The target is a DUF2577 domain-containing protein from Lachnospiraceae.

Target sequence: MAFDSNDGVSRLAAALDSRMKQHADKPLCLDFAEIQADGSLLSNTFPIAIPKEDYRVCRQLTLGKTGDAFCDVQTEHSGKAYLPESMRQLQAGDRVLIAWVQDTAVVIDIITRPV

Starting binder sequence: SPYIRAVYANALATRDPEIREAAGHVSESHLRIRREGPEAFFDVVDDDGRVHLSVRPASARRLRLFLYRLRRILLQ

Co-folded model of the target and the binder:
Amino acid sequence: MAFDSNDGVSRLAAALDSRMKQHADKPLCLDFAEIQADGSLLSNTFPIAIPKEDYRVCRQLTLGKTGDAFCDVQTEHSGKAYLPESMRQLQAGDRVLIAWVQDTAVVIDIITRPV
Amino acid sequence: SPYIRAVYANALATRDPEIREAAGHVSESHLRIRREGPEAFFDVVDDDGRVHLSVRPASARRLRLFLYRLRRILLQ
């Protein structure tokens, strides 16, 4: 017996609606991801990369490149402090911890192997 | 839309038997993005044009983010 596509559409709609309502009450979700060559964000559970304009980044990951002049230092020998590798901005190839806040991915920090 | 194509693919592959079975009897064209001025919608629509589910994430950017979240639900 042939299955009517409009009946399938109705069933799919109801099932999707039910699962979305069930999921709406879940707590904040953490995930791992990687920054692609074009700056997009690819999470481990989502096969399409999220364009740069569609995700957010914690501000400490926007400070500049390693070695950039960071601030003036007022001591006996005036000079500059330079941005260390541990404070550099996000770059391609970085593996990151993200949080899903409602529909938005927020990059929290760069993750590395333990020391 | 690559977002809609990906949602449909995940619905066909989900471990949720109710969604997987229903998705097997529909096509990608039954899942649509609809824009009305600044508003955007994710619609599940039949061959007659009747809307069975419509979700309004507020904007095109919010719609894309909603579709990312929907796929995460399907992949669980």

Nothing here is measured at the bench; both the structures and the effects on binding are computed predictions.

## Trial 1: Arg61 and Arg71

We begin in the binder's third helix, swapping Arg61 to Lys and Arg71 to Ile. Arg61 sits near the like charge of target Arg56, while Arg71 lies against target Phe46, Pro47 and Ile48. Together, the swaps are predicted to strengthen binding greatly, and this variant becomes the working design.

Lys61 hydrogen-bonds to the backbone of target Glu53, and Ile71 covers target Phe46 and Pro47. Binder Tyr68 and Arg72 gain hydrogen bonds to target Asp54 and the Gln102 backbone, respectively, though binder His25 and Ile73 lose contacts. Less charge repulsion and a better match to a nonpolar patch may both contribute.

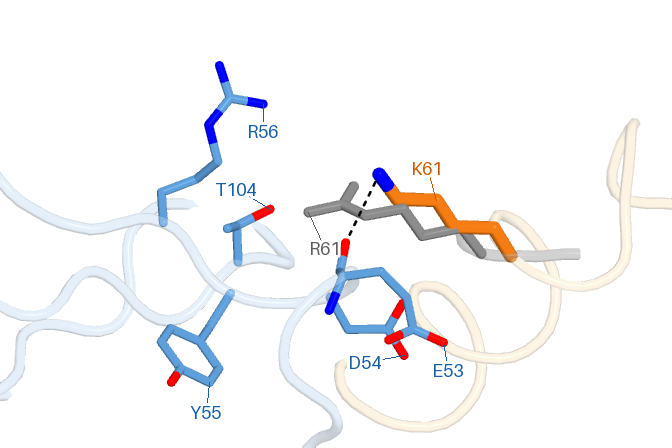
Binder Arg61 to Lys, with the old side chain in gray, the new one in orange, and target residues including Glu53, Asp54 and Arg56 in blue. In every panel, a dashed line is a polar contact in that particular model; only those that persist from model to model count as bonds in the text.

## Trial 2: Leu31 and Val45

In the binder's first and second strands, we swap Leu31 to Asp and Val45 to Phe. The old residues only graze target Leu12 and Val9, respectively. According to the prediction, the pair makes the binder far worse at holding the target, so we discard it.

The variant cannot be placed reliably on the target, leaving no new contacts to inspect. A charge in place of leucine, or a bulky ring in place of valine, may disturb the binder's own fold.

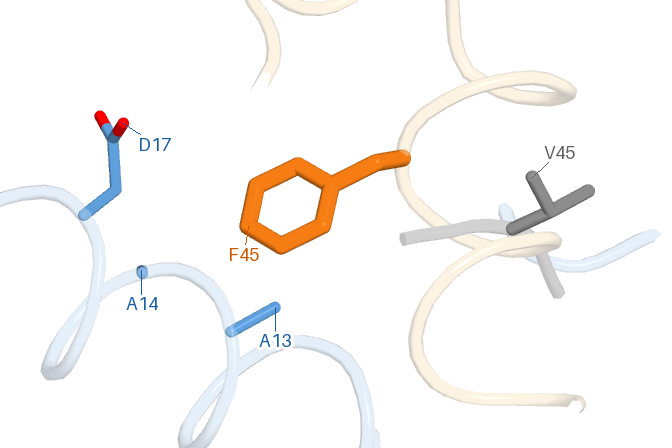
Binder Val45 to Phe, with target Ala13, Ala14 and Asp17.

## Trial 3: His52 and Gln76

Next come His52 to Trp, in the binder's third strand, and Gln76 to Asp, at its tail. His52 rests on target Val9 and Ser10, and Gln76 on target Lys26. In the model, this variant may well bind as tightly as the working design, which stays unchanged.

Trp52 touches the same residues as histidine did. Asp76 forms salt bridges with target Arg19 and Lys26, but binder Glu18 loses its own bridge to that arginine, so gain and loss may cancel.

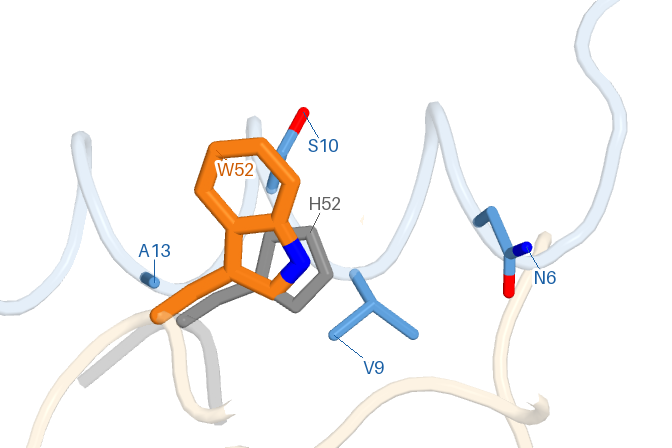
Binder His52 to Trp, with target Asn6, Val9, Ser10 and Ala13.

## Trial 4: His52 and Lys61

Here the binder swaps are His52 to Arg and Lys61 to Arg. His52 contacts target Val9 and Ser10, and Lys61 bonds to the backbone of target Glu53. Built into the working design, the pair roughly preserves predicted binding and is not carried forward.

Arg52 stays on Val9 and hydrogen-bonds to Ser10. Arg61 keeps the backbone bond and adds a salt bridge to target Asp54, an attraction perhaps offset by its closeness to target Arg56.

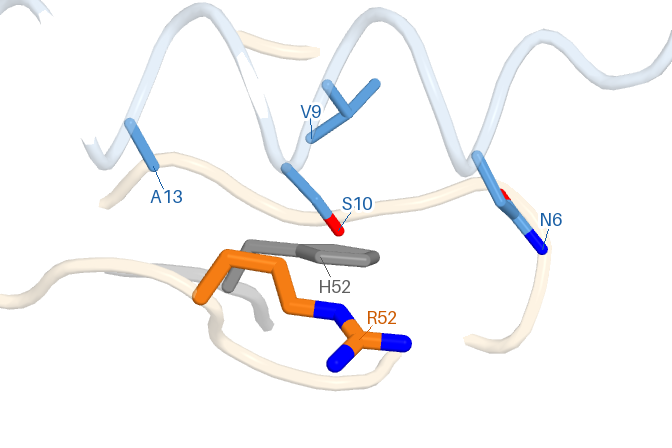
Binder His52 to Arg, with target Asn6, Val9, Ser10 and Ala13.

## Trial 5: Pro17 and Tyr68

We swap Pro17 to Ala in the binder's second helix and Tyr68 to Arg in its third. Pro17 has no consistent target contact. Tyr68 nestles against target Phe46, Ile50, Asp54 and Trp100, hydrogen-bonding to the aspartate. This variant is predicted to bind far less tightly than the working design, and we drop it.

Ala17 stays off the interface. Arg68 forms a salt bridge with Asp54 but no longer touches Trp100, and binder Arg62 loses a bridge to target Asp103. The likeliest reading is that this largely hydrophobic pocket prefers a ring to a charge, although losing the proline could also matter.

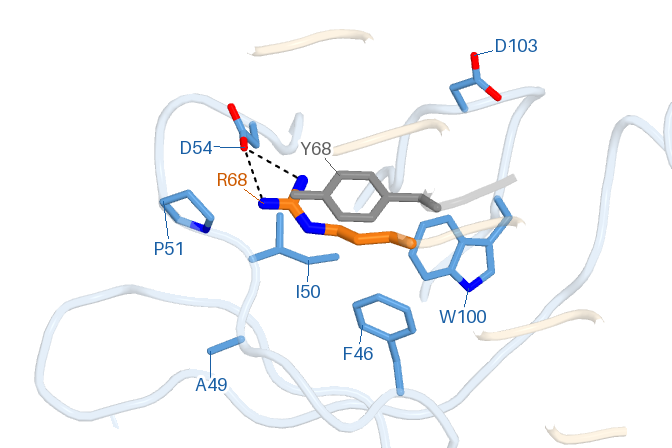
Binder Tyr68 to Arg, with target residues including Phe46, Ile50, Asp54 and Trp100.

## Trial 6: Val44 and His52

On the binder's strands, we swap Val44 to Ile and His52 to Arg. Val44 touches target Ala13, and His52 touches target Val9 and Ser10. The swaps leave predicted binding essentially unchanged, and neither is kept.

Ile44 still meets Ala13, and Arg52 adds its hydrogen bond to Ser10. The target's small alanine probably offers little further surface for a larger side chain to bury.

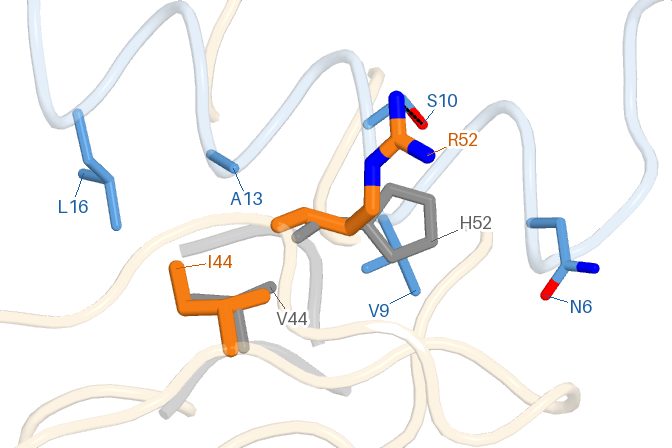
Binder Val44 to Ile and His52 to Arg, with target residues including Val9, Ser10 and Ala13.

## Trial 7: Ala40 and Leu65

Now we swap Ala40 to Tyr in the binder's second strand and Leu65 to His in its third helix. Ala40 makes no lasting target contact, while Leu65 leans on target Asp103. The prediction has the binder holding the target better, and this variant becomes the working design.

Tyr40 finds no steady partner. His65 fits against target Asp54, Asp103 and Thr104 and hydrogen-bonds to the Asp103 backbone, while binder Arg69 and Ile73 pick up contacts with target Met20. Histidine plausibly suits this polar, acidic spot better than leucine, though the trial does not separate the swaps.

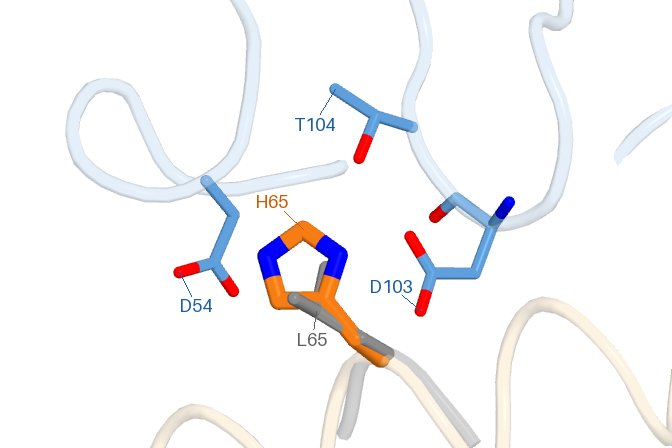
Binder Leu65 to His, with target Asp54, Asp103 and Thr104.

## Trial 8: Val44 and His52

The swaps Val44 to Ile and His52 to Arg return on the updated binder, where Val44 still meets target Ala13 and His52 meets target Val9 and Ser10. The variant may well match the working design in predicted affinity, and we leave it behind.

Ile44 and Arg52 repeat their earlier contacts. Binder Val26 gains target Leu12 while binder Ile19 loses target Ala15, suggesting that packing shifts without improving.

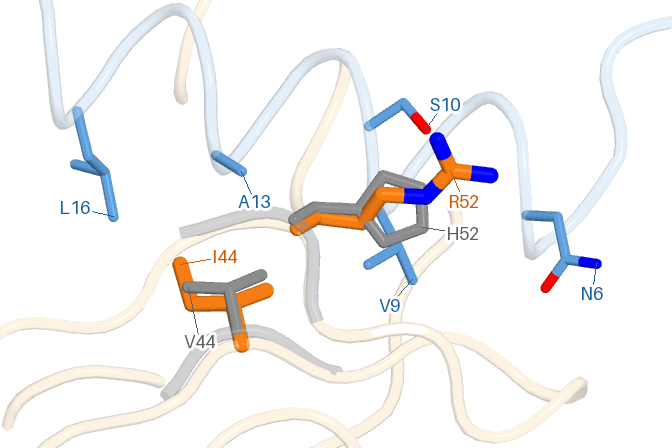
Binder Val44 to Ile and His52 to Arg, with target Asn6, Val9, Ser10, Ala13 and Leu16.

## Trial 9: Glu18 and Ile19

In the binder's second helix, we swap Glu18 to Trp and Ile19 to Phe. Glu18 forms a salt bridge with target Arg19, and Ile19 lies on target Ala15 and Leu16. Introduced into the working design, the swaps sharply loosen modelled binding and are discarded.

Trp18 touches target Arg11 and Ala15, and Phe19 spreads across target Leu12, Ala15, Leu16 and Arg19. However, the Glu18 bridge is gone, and binder Arg69 stops packing against target Met20. The large rings may change how the helices sit together: touching more residues need not mean fitting better.

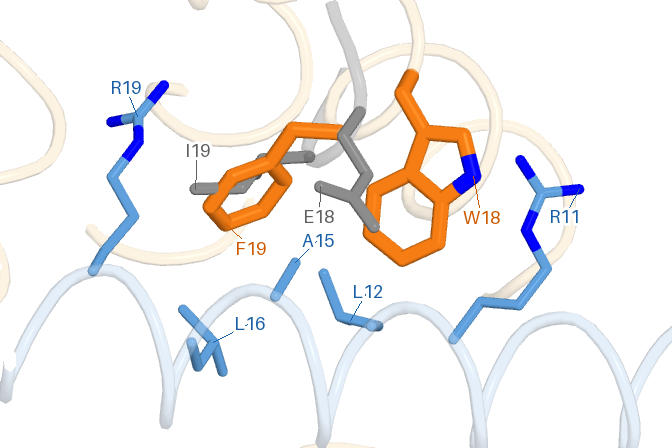
Binder Glu18 to Trp and Ile19 to Phe, with target Arg11, Leu12, Ala15, Leu16 and Arg19.

## Trial 10: Glu18 and Asp46

The binder swaps Glu18 to Asp and Asp46 to Glu change length while keeping charge. Glu18 pairs with target Arg19, and Asp46, in a loop, contacts target Asn6 and Val9. This variant is expected to bind about as tightly as the working design, which we retain.

Asp18 merely brushes target Ala15. Glu46 keeps its partners, but binder Asp47 and Asp48 lose their hydrogen bonds to the target. New links from binder Glu21 to target Arg11 and binder Gln76 to target Arg19 may compensate. The Glu18 bridge thus looks replaceable, pointing toward bulk as the trouble in trial 9.

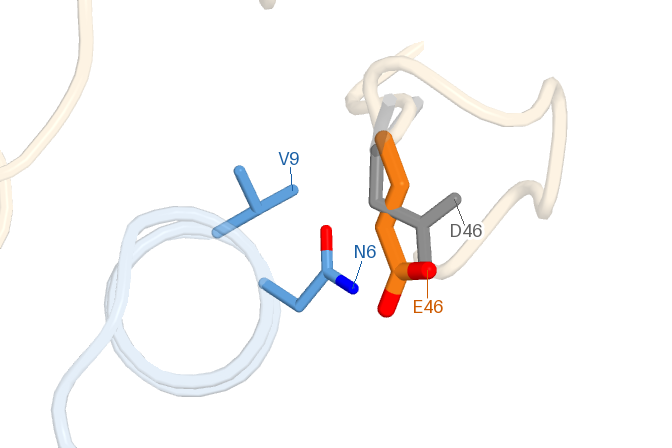
Binder Asp46 to Glu, with target Asn6 and Val9.

## Trial 11: Asp46 and Ile71

We swap binder Asp46 to Val and Ile71 to Met. Asp46 sits against target Asn6 and Val9, and Ile71 against target Phe46 and Pro47. The pair weakens predicted binding and is not kept.

Val46 retains the same partners, and Met71 extends to target Ile48, which binder Ala6 stops touching. Binder Asp47 loses its hydrogen bonds to target Ser5 and Asn6, but that loss is tolerated in trial 10. Flexible methionine may fit less well than isoleucine, or the loop may prefer an acid; the contacts do not settle it.

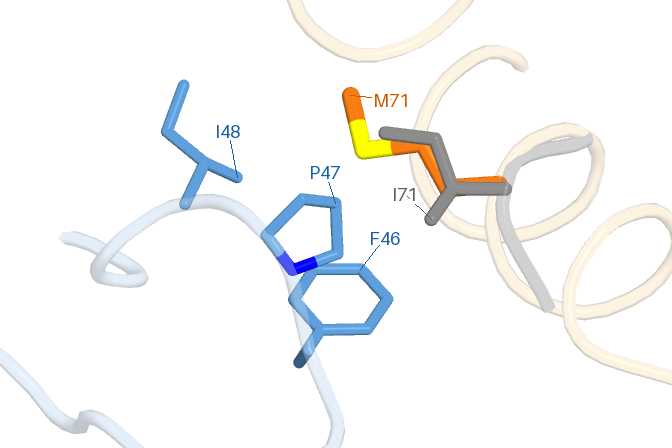
Binder Ile71 to Met, with target Phe46, Pro47 and Ile48.

## Trial 12: Ala6 and His52

This trial combines Ala6 to Val, in the binder's first helix, with His52 to Arg. Ala6 touches target Pro47 and Ile48, and His52 touches target Val9 and Ser10. By the prediction, the binder is no better or worse at holding the target, so the working design stands.

Val6 keeps alanine's partners, while Arg52 trades packing for a hydrogen bond to Ser10. Position 6 seems to have room for a little extra bulk without rewarding it.

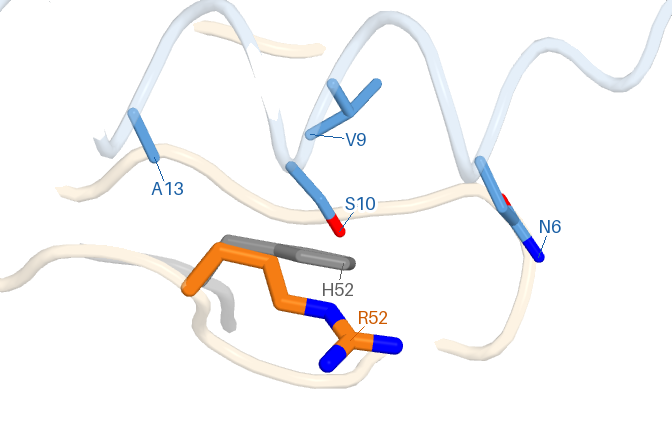
Binder His52 to Arg, shown with target Asn6, Val9, Ser10 and Ala13.

## Trial 13: Pro2 and Tyr40

We swap binder Pro2 to Arg and Tyr40 to Ala. Pro2, in the first helix, skims target Ile48, and Tyr40 has no regular target partner. As modelled, the variant may well bind as tightly as the working design, and it is not adopted.

Arg2 settles against Ile48, and Ala40 remains off the interface. Removing the tyrosine at no evident cost suggests that His65 matters more in trial 7, unless Arg2 masks a loss.

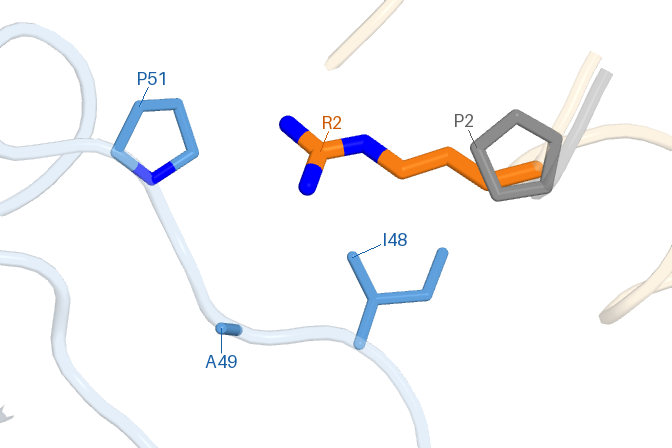
Binder Pro2 to Arg, with target Ile48, Ala49 and Pro51.

## Trial 14: His30 and His65

The binder swaps are His30 to Asn, in a loop, and His65 to Ala. His30 touches target Val9, while His65 contacts target Asp54, Asp103 and Thr104. Placed in the working design, they loosen predicted binding, so both histidines stay.

Asn30 still reaches Val9. Ala65 touches only Asp103, without the backbone hydrogen bond, and binder Arg69 and Gln76 also lose packing. This supports a role for the polar ring at position 65, though Asn30 may share the blame.

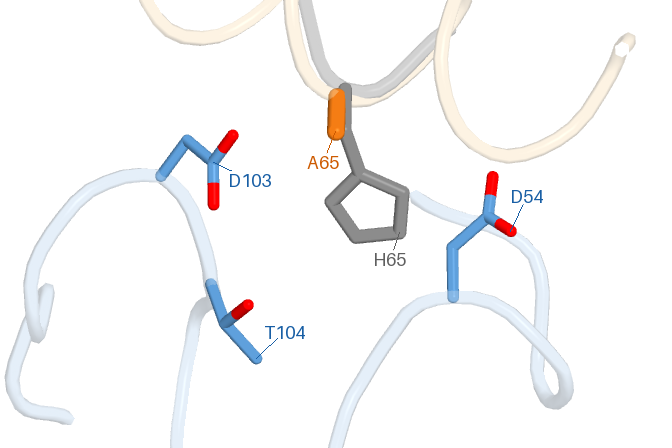
Binder His65 to Ala, with target Asp54, Asp103 and Thr104.

## Trial 15: Glu39 and His52

On the binder's strands, we swap Glu39 to Ala and His52 to Arg. Glu39 has no stable target contact, and His52 lies over target Val9 and Ser10. The variant is computed to bind about as tightly as the working design, which carries on unchanged.

Ala39 gains no partner, and Arg52 again exchanges packing for a hydrogen bond to Ser10, apparently an even trade.

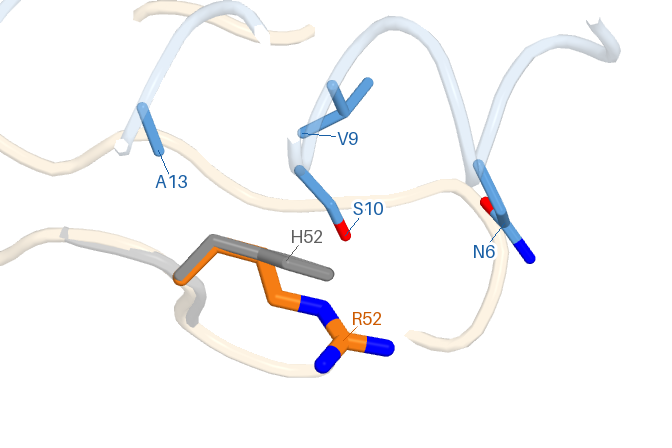
Binder His52 to Arg, alongside target Asn6, Val9, Ser10 and Ala13.

## Trial 16: Asp47 and Ile73

We swap binder Asp47 to Gln and Ile73 to Thr. From its loop, Asp47 hydrogen-bonds to target Ser5 and, through its backbone, to target Asn6. Ile73, in the third helix, rests on target Arg19 and Met20. The swaps leave modelled binding about the same, and neither is kept.

Gln47 only grazes those partners, whereas Thr73 keeps isoleucine's contacts. Binder Asp48 loses its bond to target Asn6, and binder Glu18 its bridge to target Arg19. Such polar links may be worth little because water competes for them.

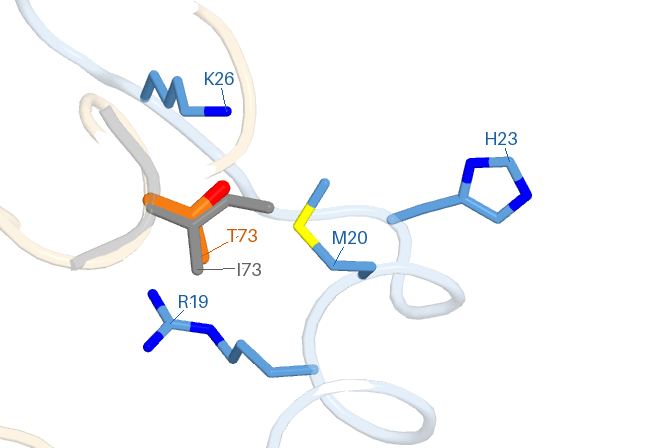
Binder Ile73 to Thr, with target Arg19, Met20, His23 and Lys26.

## Trial 17: Arg64 and Gln76

We swap binder Arg64 to Pro and Gln76 to Met. Arg64, in the third helix, forms a salt bridge with target Asp54, and Gln76 touches and hydrogen-bonds to target Lys26. According to the prediction, the binder becomes far worse at holding the target, and we discard the pair.

Pro64 touches Asp54 without pairing charges, Met76 lies against target His23 and Lys26, and binder Lys61 loses its bond to target Glu53. Proline lacks the backbone hydrogen that a helix needs, so it probably distorts this segment as well as removing the bridge. The effect of Met76 cannot be separated out.

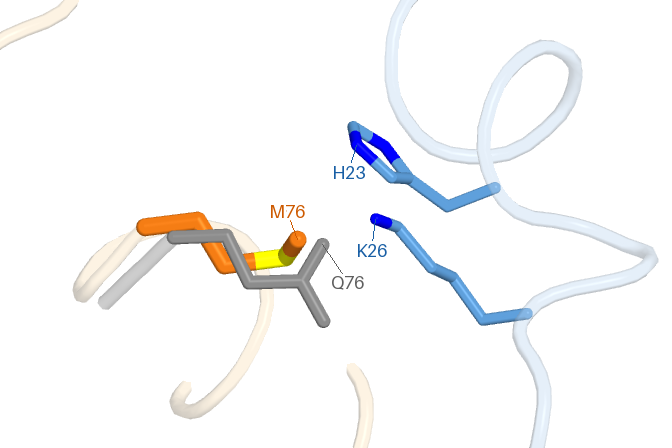
Binder Gln76 to Met, with target His23 and Lys26.

## What this target wants

The best design overall comes from trial 7 and is predicted to bind far better than the start. It carries Ala40 to Tyr, Arg61 to Lys, Leu65 to His and Arg71 to Ile.

Final binder sequence: SPYIRAVYANALATRDPEIREAAGHVSESHLRIRREGPEYFFDVVDDDGRVHLSVRPASAKRLRHFLYRLIRILLQ

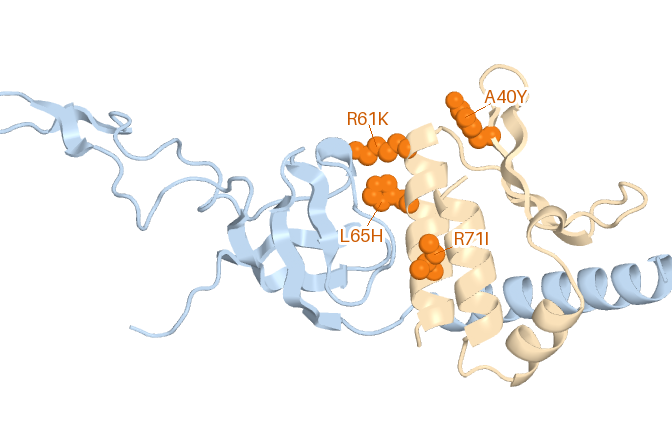
The whole final complex, with the target pale blue, the binder pale orange and the side chains that differ from the start as orange spheres.

The predictions favor an intact third helix that matches both nonpolar and acidic patches, although paired swaps make each preference an inference. On the nonpolar side, they favor aromatic Tyr68 against target Phe46, Ile50 and Trp100, and branched, hydrophobic Ile71 on target Phe46 and Pro47. On the acidic side, they favor hydrogen-bond donors and positive charge: Lys or Arg at binder position 61 by target Glu53, Arg64 by target Asp54, and His65 by target Asp103.

Along the target helix bearing Val9 and Ala15, the predictions favor modest hydrophobic side chains such as binder Ile19, and perhaps an acid at binder position 46. Binder positions 6, 44, 47, 52 and 73 tolerate the alternatives tried without predicted gain. The changes to avoid are proline within the third helix, arginine at 68, alanine at 65, paired large rings at 18 and 19, and a charge at 31 combined with bulk at 45.